# Nanobody substitutions against the tail completion protein

Target, tail completion protein: MSDPTPIYSIRTITEQSLLAWFTTNAEWLPGVAIHAGQTDETRTVPMIILHAESARAARDLGAKPLGNFELTVKIYIYSSADDSTLEEHRQRVEVVQAIMEDDAGVKAAWTEGELYSIWIESDDEGVADRRYGNVLSYTLVAVYPPA

Starting nanobody (numbered sequentially, not by an antibody scheme): QVQLQESGGGLVMTGGSLRLSCAVSGRTRSVYVVAWFRQAPGKEREFVSGMKLVVDTTYSADSVKDRFTISRDKTKNTVYLQMNSLKPEDTAVYYCAASTKPRTRKTMGEISGYYWGQGTQVTVSS

All structures and binding outcomes here come from computation, and none has been measured.

## Y59S+R103Y

Y59S+R103Y moves predicted binding downward from the starting design, which remains the running best. Originally, binder Y59 in CDR2 hydrogen-bonds to target E27, and R103 in CDR3 makes a backbone hydrogen bond to target W28. Serine may be too short to reach E27, but the mutant has no reliable docked model to check.

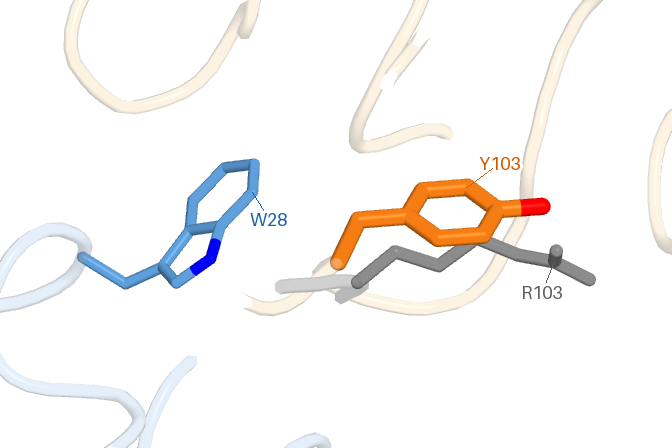
R103Y near target W28, with the old side chain in gray, the new one in orange and target residues in blue. Throughout, dashed lines are the polar contacts of just the one model drawn; the text counts only contacts that most of the models share.

## T104N+R105T

T104N+R105T is predicted to be strongly favorable for binding and becomes the running best. In CDR3, T104 only rests against target T24, whereas N104 hydrogen-bonds to the T24 backbone, N25 and W28. R105 has no stable contact, but T105 hydrogen-bonds to target E27 through both backbone and side chain. These short polar residues probably fit well enough to outweigh losing the binder's Y59 bond to E27 and V54 contact with W28.

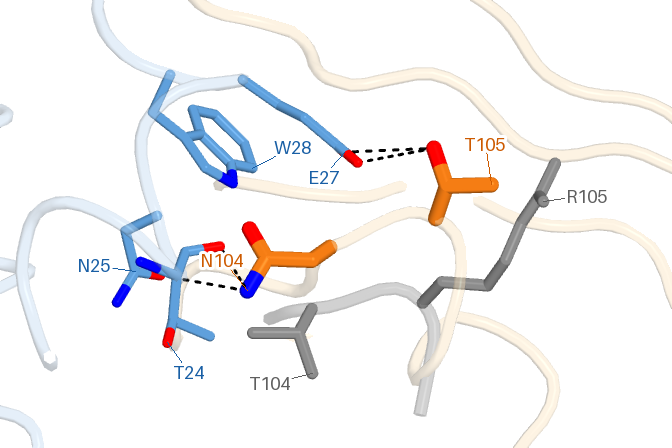
T104N+R105T with target T24, N25, E27 and W28.

## Y32T+V55P+R103T

This mutant is expected to associate far less readily than the running best. Before the change, Y32 in CDR1 lies against target W28 and A98, V55 in CDR2 against target W28 and P30, and R103 bonds to W28. No credible complex emerges. Disturbing three neighbors of one tryptophan together is a plausible cause.

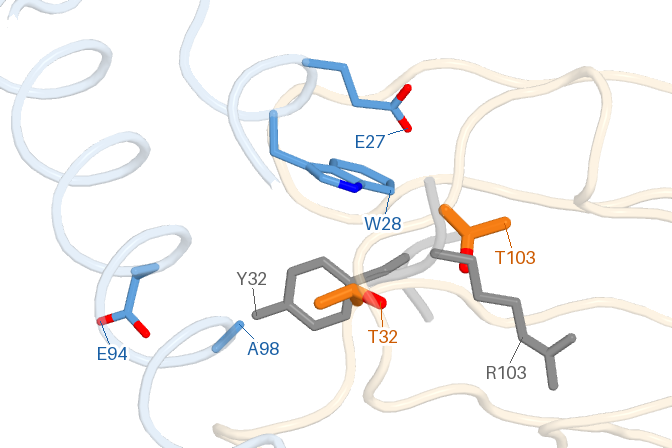
Y32T and R103T with target E27, W28, E94 and A98.

## K52R+N104T+E110L

Set against the running best, K52R+N104T+E110L has far inferior predicted binding. It replaces the CDR2 lysine that salt-bridges target E27 and touches W28, removes the hydrogen-bonding amide of N104, and changes a CDR3 glutamate with no lasting contact. Arginine keeps the charge but is bulkier. With no dependable pose, the effects cannot be separated.

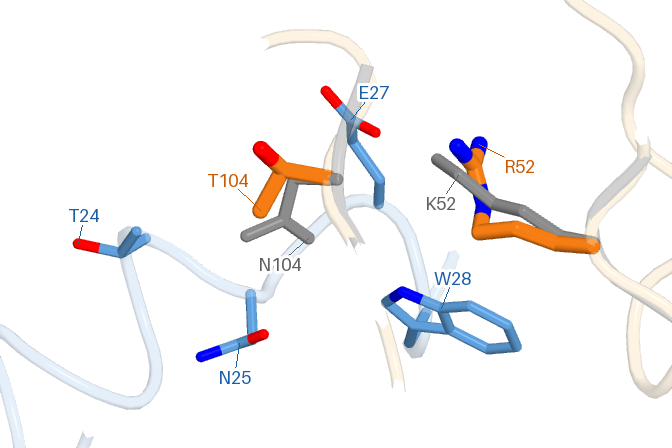
N104T and K52R, overlaid on the earlier design's pose, with target T24, N25, E27 and W28.

## K52L+V54T

The predicted effect of K52L+V54T on binding is severely detrimental. Leucine cannot form the K52 salt bridge to target E27, and threonine adds polarity where V54 grazes the nonpolar target V95. Either could matter, since the mutant finds no convincing placement.

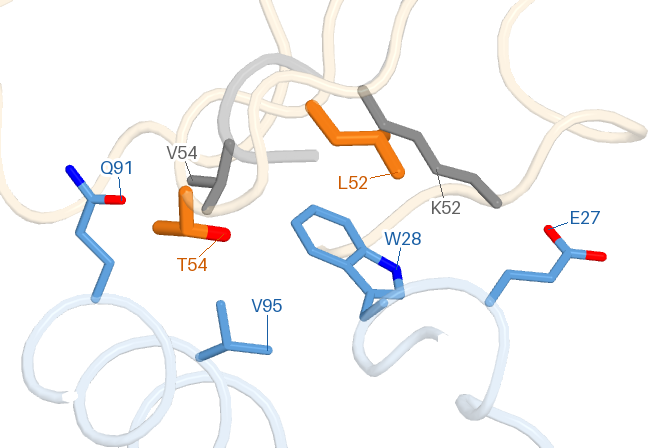
K52L+V54T with target E27, W28, Q91 and V95.

## Y32F+V54F+P102L

Predicted binding goes up with Y32F+V54F+P102L, the new running best. F32 keeps target W28 and A98 and adds E94 and V95. F54 covers target Q91, E94 and V95, where valine hardly reached. In CDR3, L102 adds target I99 to proline's contacts with W28 and A98. Fuller nonpolar packing on this helical surface likely outweighs N104 losing touch with target N25.

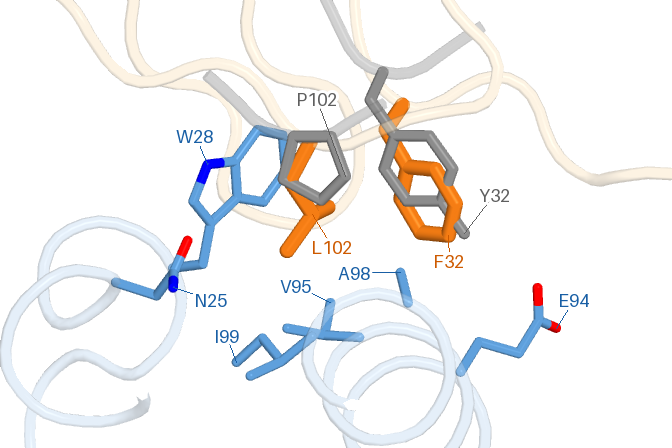
P102L and Y32F with target N25, W28, E94, V95, A98 and I99.

## F54V+L102P+T105L

F54V+L102P+T105L is predicted to be highly unfavorable for binding. V54 loses target E94, while P102 touches the same residues as leucine. L105 only brushes target E27, without either of threonine's hydrogen bonds, and N104 loses its bond to target W28. Leucine seems a poor partner for a carboxylate, though the two reversions may contribute.

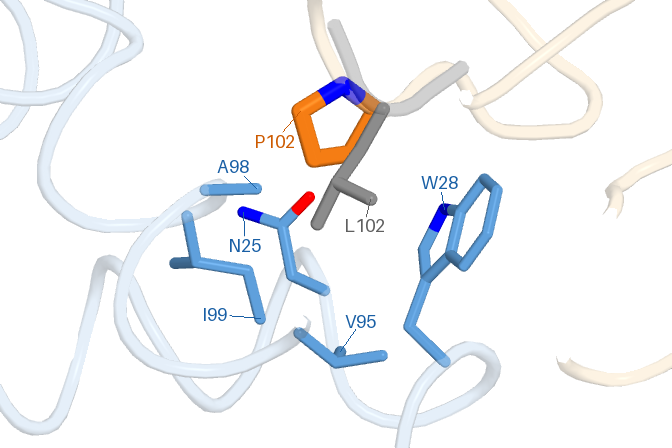
L102P with target N25, W28, V95, A98 and I99.

## L53R+T105S

This mutant is modelled to associate less readily than the running best. In CDR2, L53 skims target W28, whereas R53 salt-bridges target E94. S105 keeps both bonds to target E27, and Y59 regains its own, but N104 loses its bond to W28. The contacts look like a net gain and do not explain the decline.

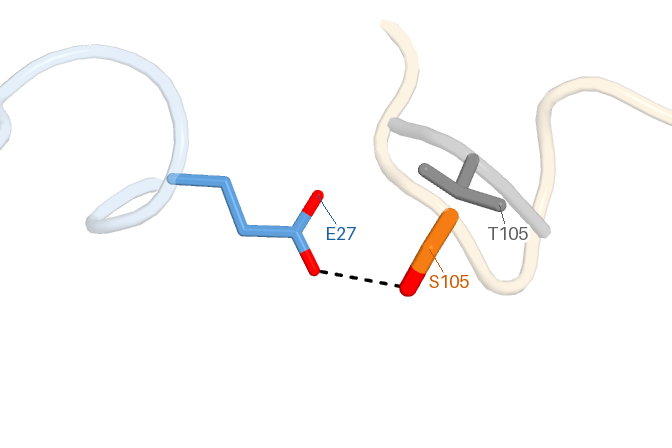
T105S beside target E27.

## S30R+K52M

Compared with the running best, S30R+K52M has superior predicted binding and takes its place. In CDR1, S30 hydrogen-bonds to target E94, while the longer, positive R30 salt-bridges E94 and E101 and hydrogen-bonds to Q97. Binder R29 also gains a salt bridge to E94. M52 still lies against target E27 and W28 without lysine's charge.

The new charge pairing probably offsets the losses: the salt bridge at 52, F54's contact with E94, and N104's bonds to target T24 and W28.

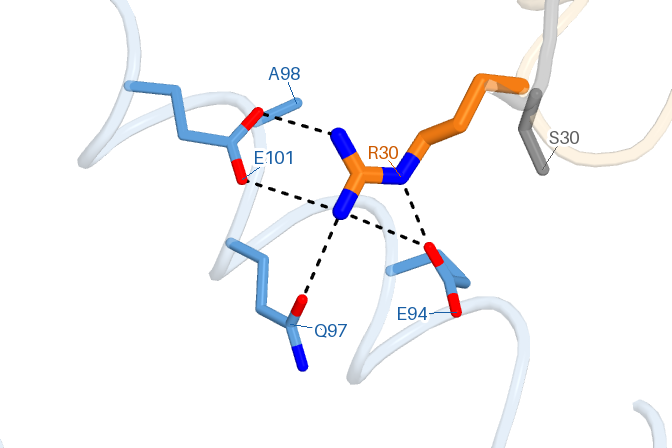
S30R with target E94, Q97, A98 and E101.

## R30F+V55Y

R30F+V55Y has a strongly detrimental effect on predicted binding. F30 holds no stable contact, R29 loses its salt bridge, and F32 loses target E94 and V95. Y55 keeps valine's packing on target W28 and P30 and adds a hydrogen bond to the W28 backbone. That gain apparently cannot repay CDR1's loosened grip on the acidic patch.

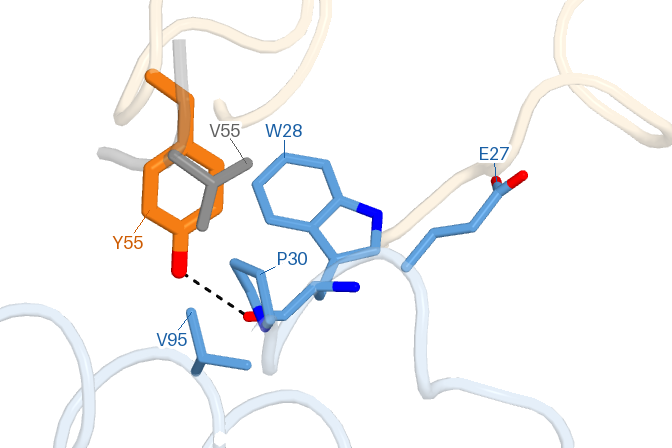
V55Y with target E27, W28, P30 and V95.

## R29N+F32Y+L102G

With R29N+F32Y+L102G, predicted binding falls steeply. Asparagine removes a charge paired with target E94, tyrosine returns a hydroxyl to the ring near target V95, and glycine removes the side chain covering target W28, A98 and I99. No trustworthy pose results, so the cause is uncertain.

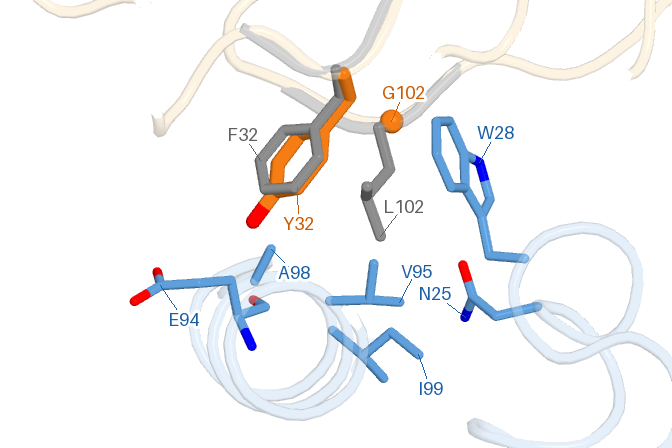
F32Y and L102G, overlaid on the earlier design's pose, with target N25, W28, E94, V95, A98 and I99.

## R30E+M52Y+R103D

R30E+M52Y+R103D is expected to be very unfavorable for binding. E30 would face target E94 and E101 with the same charge, Y52 adds bulk where methionine meets target E27 and W28, and D103 makes another positive residue negative at the backbone bond to W28. Repulsion is a reasonable guess, though the complex cannot be modelled reliably.

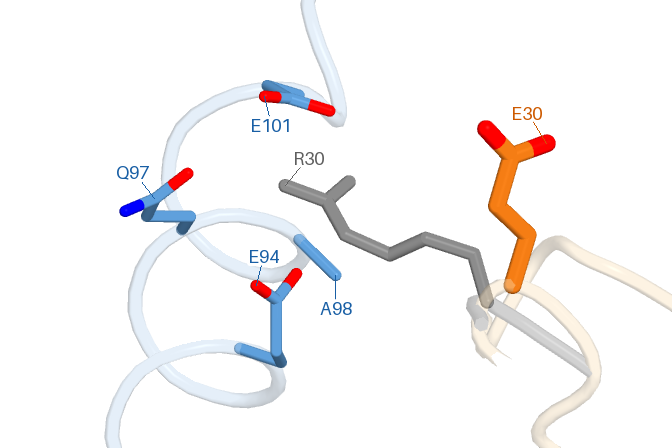
R30E, overlaid on the earlier design's pose, with target E94, Q97, A98 and E101.

## F32A+F54M

This mutant is predicted to associate much less readily than the running best. F32 spans target W28, E94, V95 and A98, but A32 scarcely reaches W28. M54 keeps target V95 and trades Q91 for W28 and E94. R30 loses target Q97, and V55 loses target P30. The gap left by the ring at 32 looks like the larger problem.

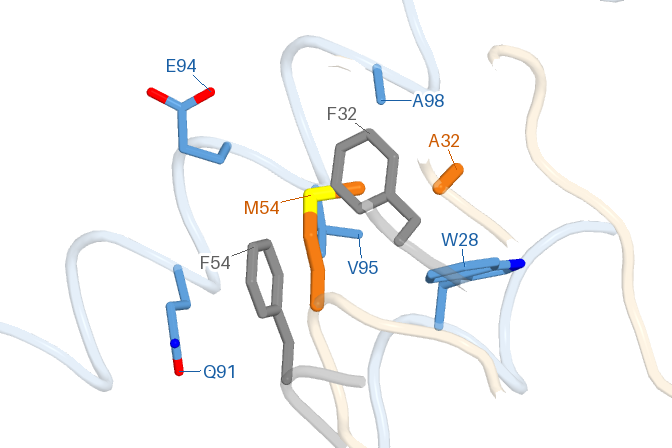
F54M and F32A with target W28, Q91, E94, V95 and A98.

## F54V+L102V

Against the running best, the computed binding of F54V+L102V is inferior. V54 still touches target Q91 and V95, and V102 still touches target W28, A98 and I99. Unchanged partners do not account for the drop, although smaller side chains may bury less surface.

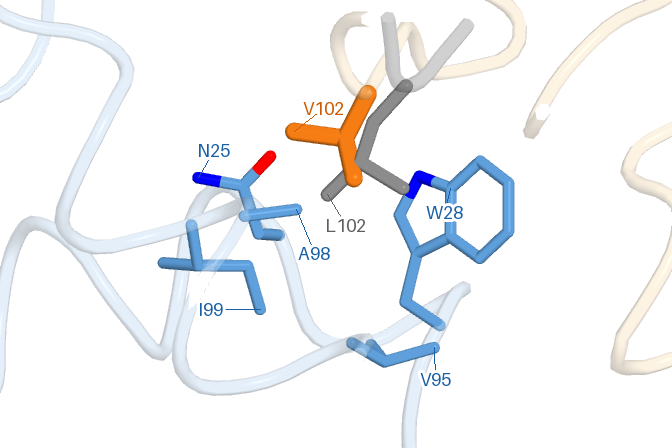
L102V with target N25, W28, V95, A98 and I99.

## R30N+F54W

The modelled effect of R30N+F54W on binding is heavily detrimental. Short, neutral N30 keeps none of arginine's contacts. W54 retains target Q91 but swaps V95 for E94, and F32 loses both E94 and V95. N104 regains the target T24 backbone, apparently too little to offset the lost charge and shifted packing.

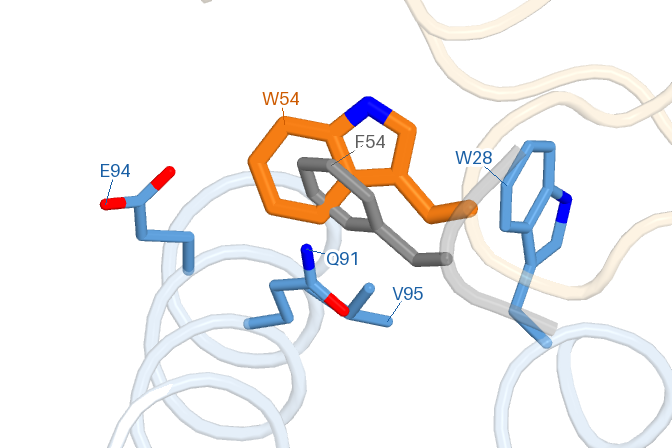
F54W with target W28, Q91, E94 and V95.

## L53W+L102T

L53W+L102T sends predicted binding sharply downward. W53, like leucine, makes only glancing contact with target W28. T102 keeps W28 and hydrogen-bonds to target N25 but gives up A98 and I99, while N104 regains the target T24 backbone. Hydrogen bonds seem a poor exchange for nonpolar packing here, though the bulk at 53 may also cost something.

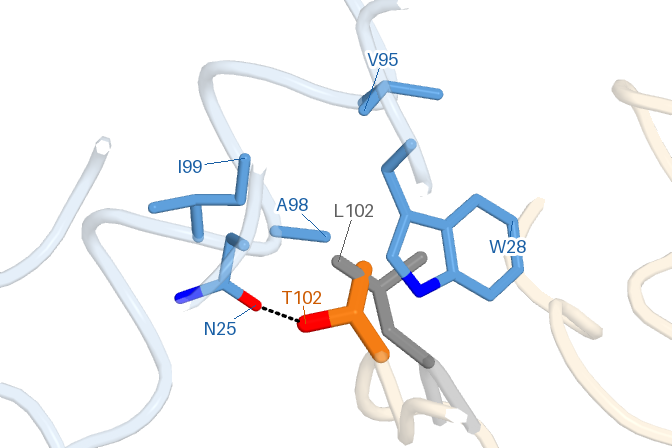
L102T with target N25, W28, V95, A98 and I99.

## F54Y+L102Y

F54Y+L102Y is computed to be strongly unfavorable for binding. Y54 adds a hydroxyl to the ring against target Q91 and V95, and Y102 puts a large ring where leucine fits among target W28, A98 and I99. Crowding is plausible, but there is no well-defined pose to confirm it.

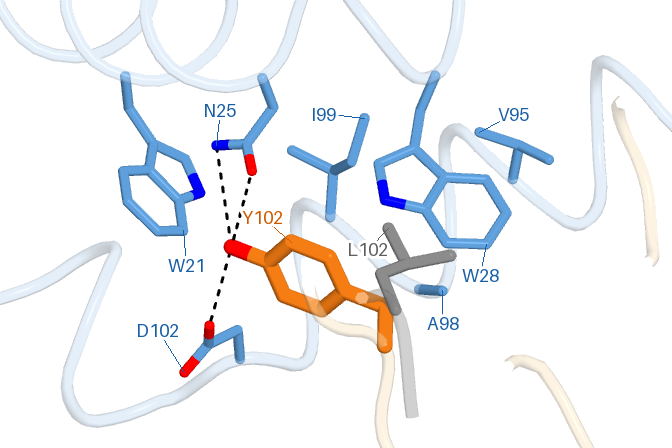
L102Y with target W21, N25, W28, V95, A98, I99 and D102.

## What the predictions favor

The best design overall carries S30R+Y32F+K52M+V54F+P102L+T104N+R105T. It has a confidently modelled interface and far better predicted binding than the start.

Final sequence: QVQLQESGGGLVMTGGSLRLSCAVSGRTRRVFVVAWFRQAPGKEREFVSGMMLFVDTTYSADSVKDRFTISRDKTKNTVYLQMNSLKPEDTAVYYCAASTKLRNTKTMGEISGYYWGQGTQVTVSS

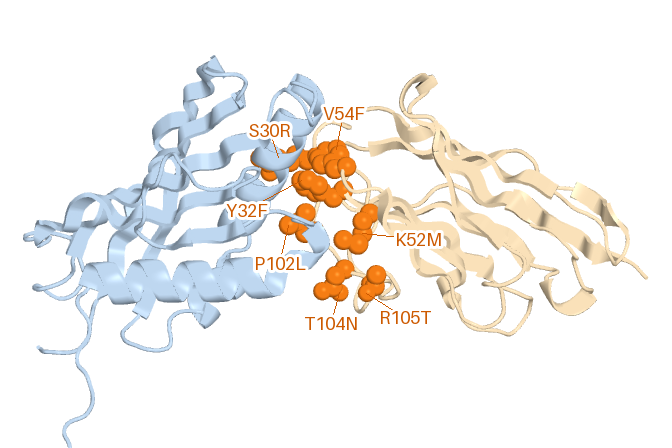
The final complex, with the target in pale blue, the binder in pale orange and side chains that differ from the start as orange spheres.

Every mutant combines substitutions, so preferences at single positions are inferences. The predictions favor nonpolar cover over target W28 and the helical surface at V95, A98 and I99. That means phenylalanine at binder positions 32 and 54 and leucine at 102, supported by V33, M52 and V55 around W28.

At the edges, they favor arginines at binder 29 and 30 facing target E94, with R30 also reaching Q97 and E101. In CDR3, they favor keeping R103, with its backbone bond to W28, and a small hydroxyl side chain, preferably threonine, at 105 for target E27. N104 is retained, but its early hydrogen bonds do not persist.

The changes to avoid are removing the positive charge at binder 30, losing the ring at 32, putting leucine at 105, and making 54 or 102 smaller, bulkier or more polar. An extra hydrogen bond or salt bridge does not by itself mean better predicted binding.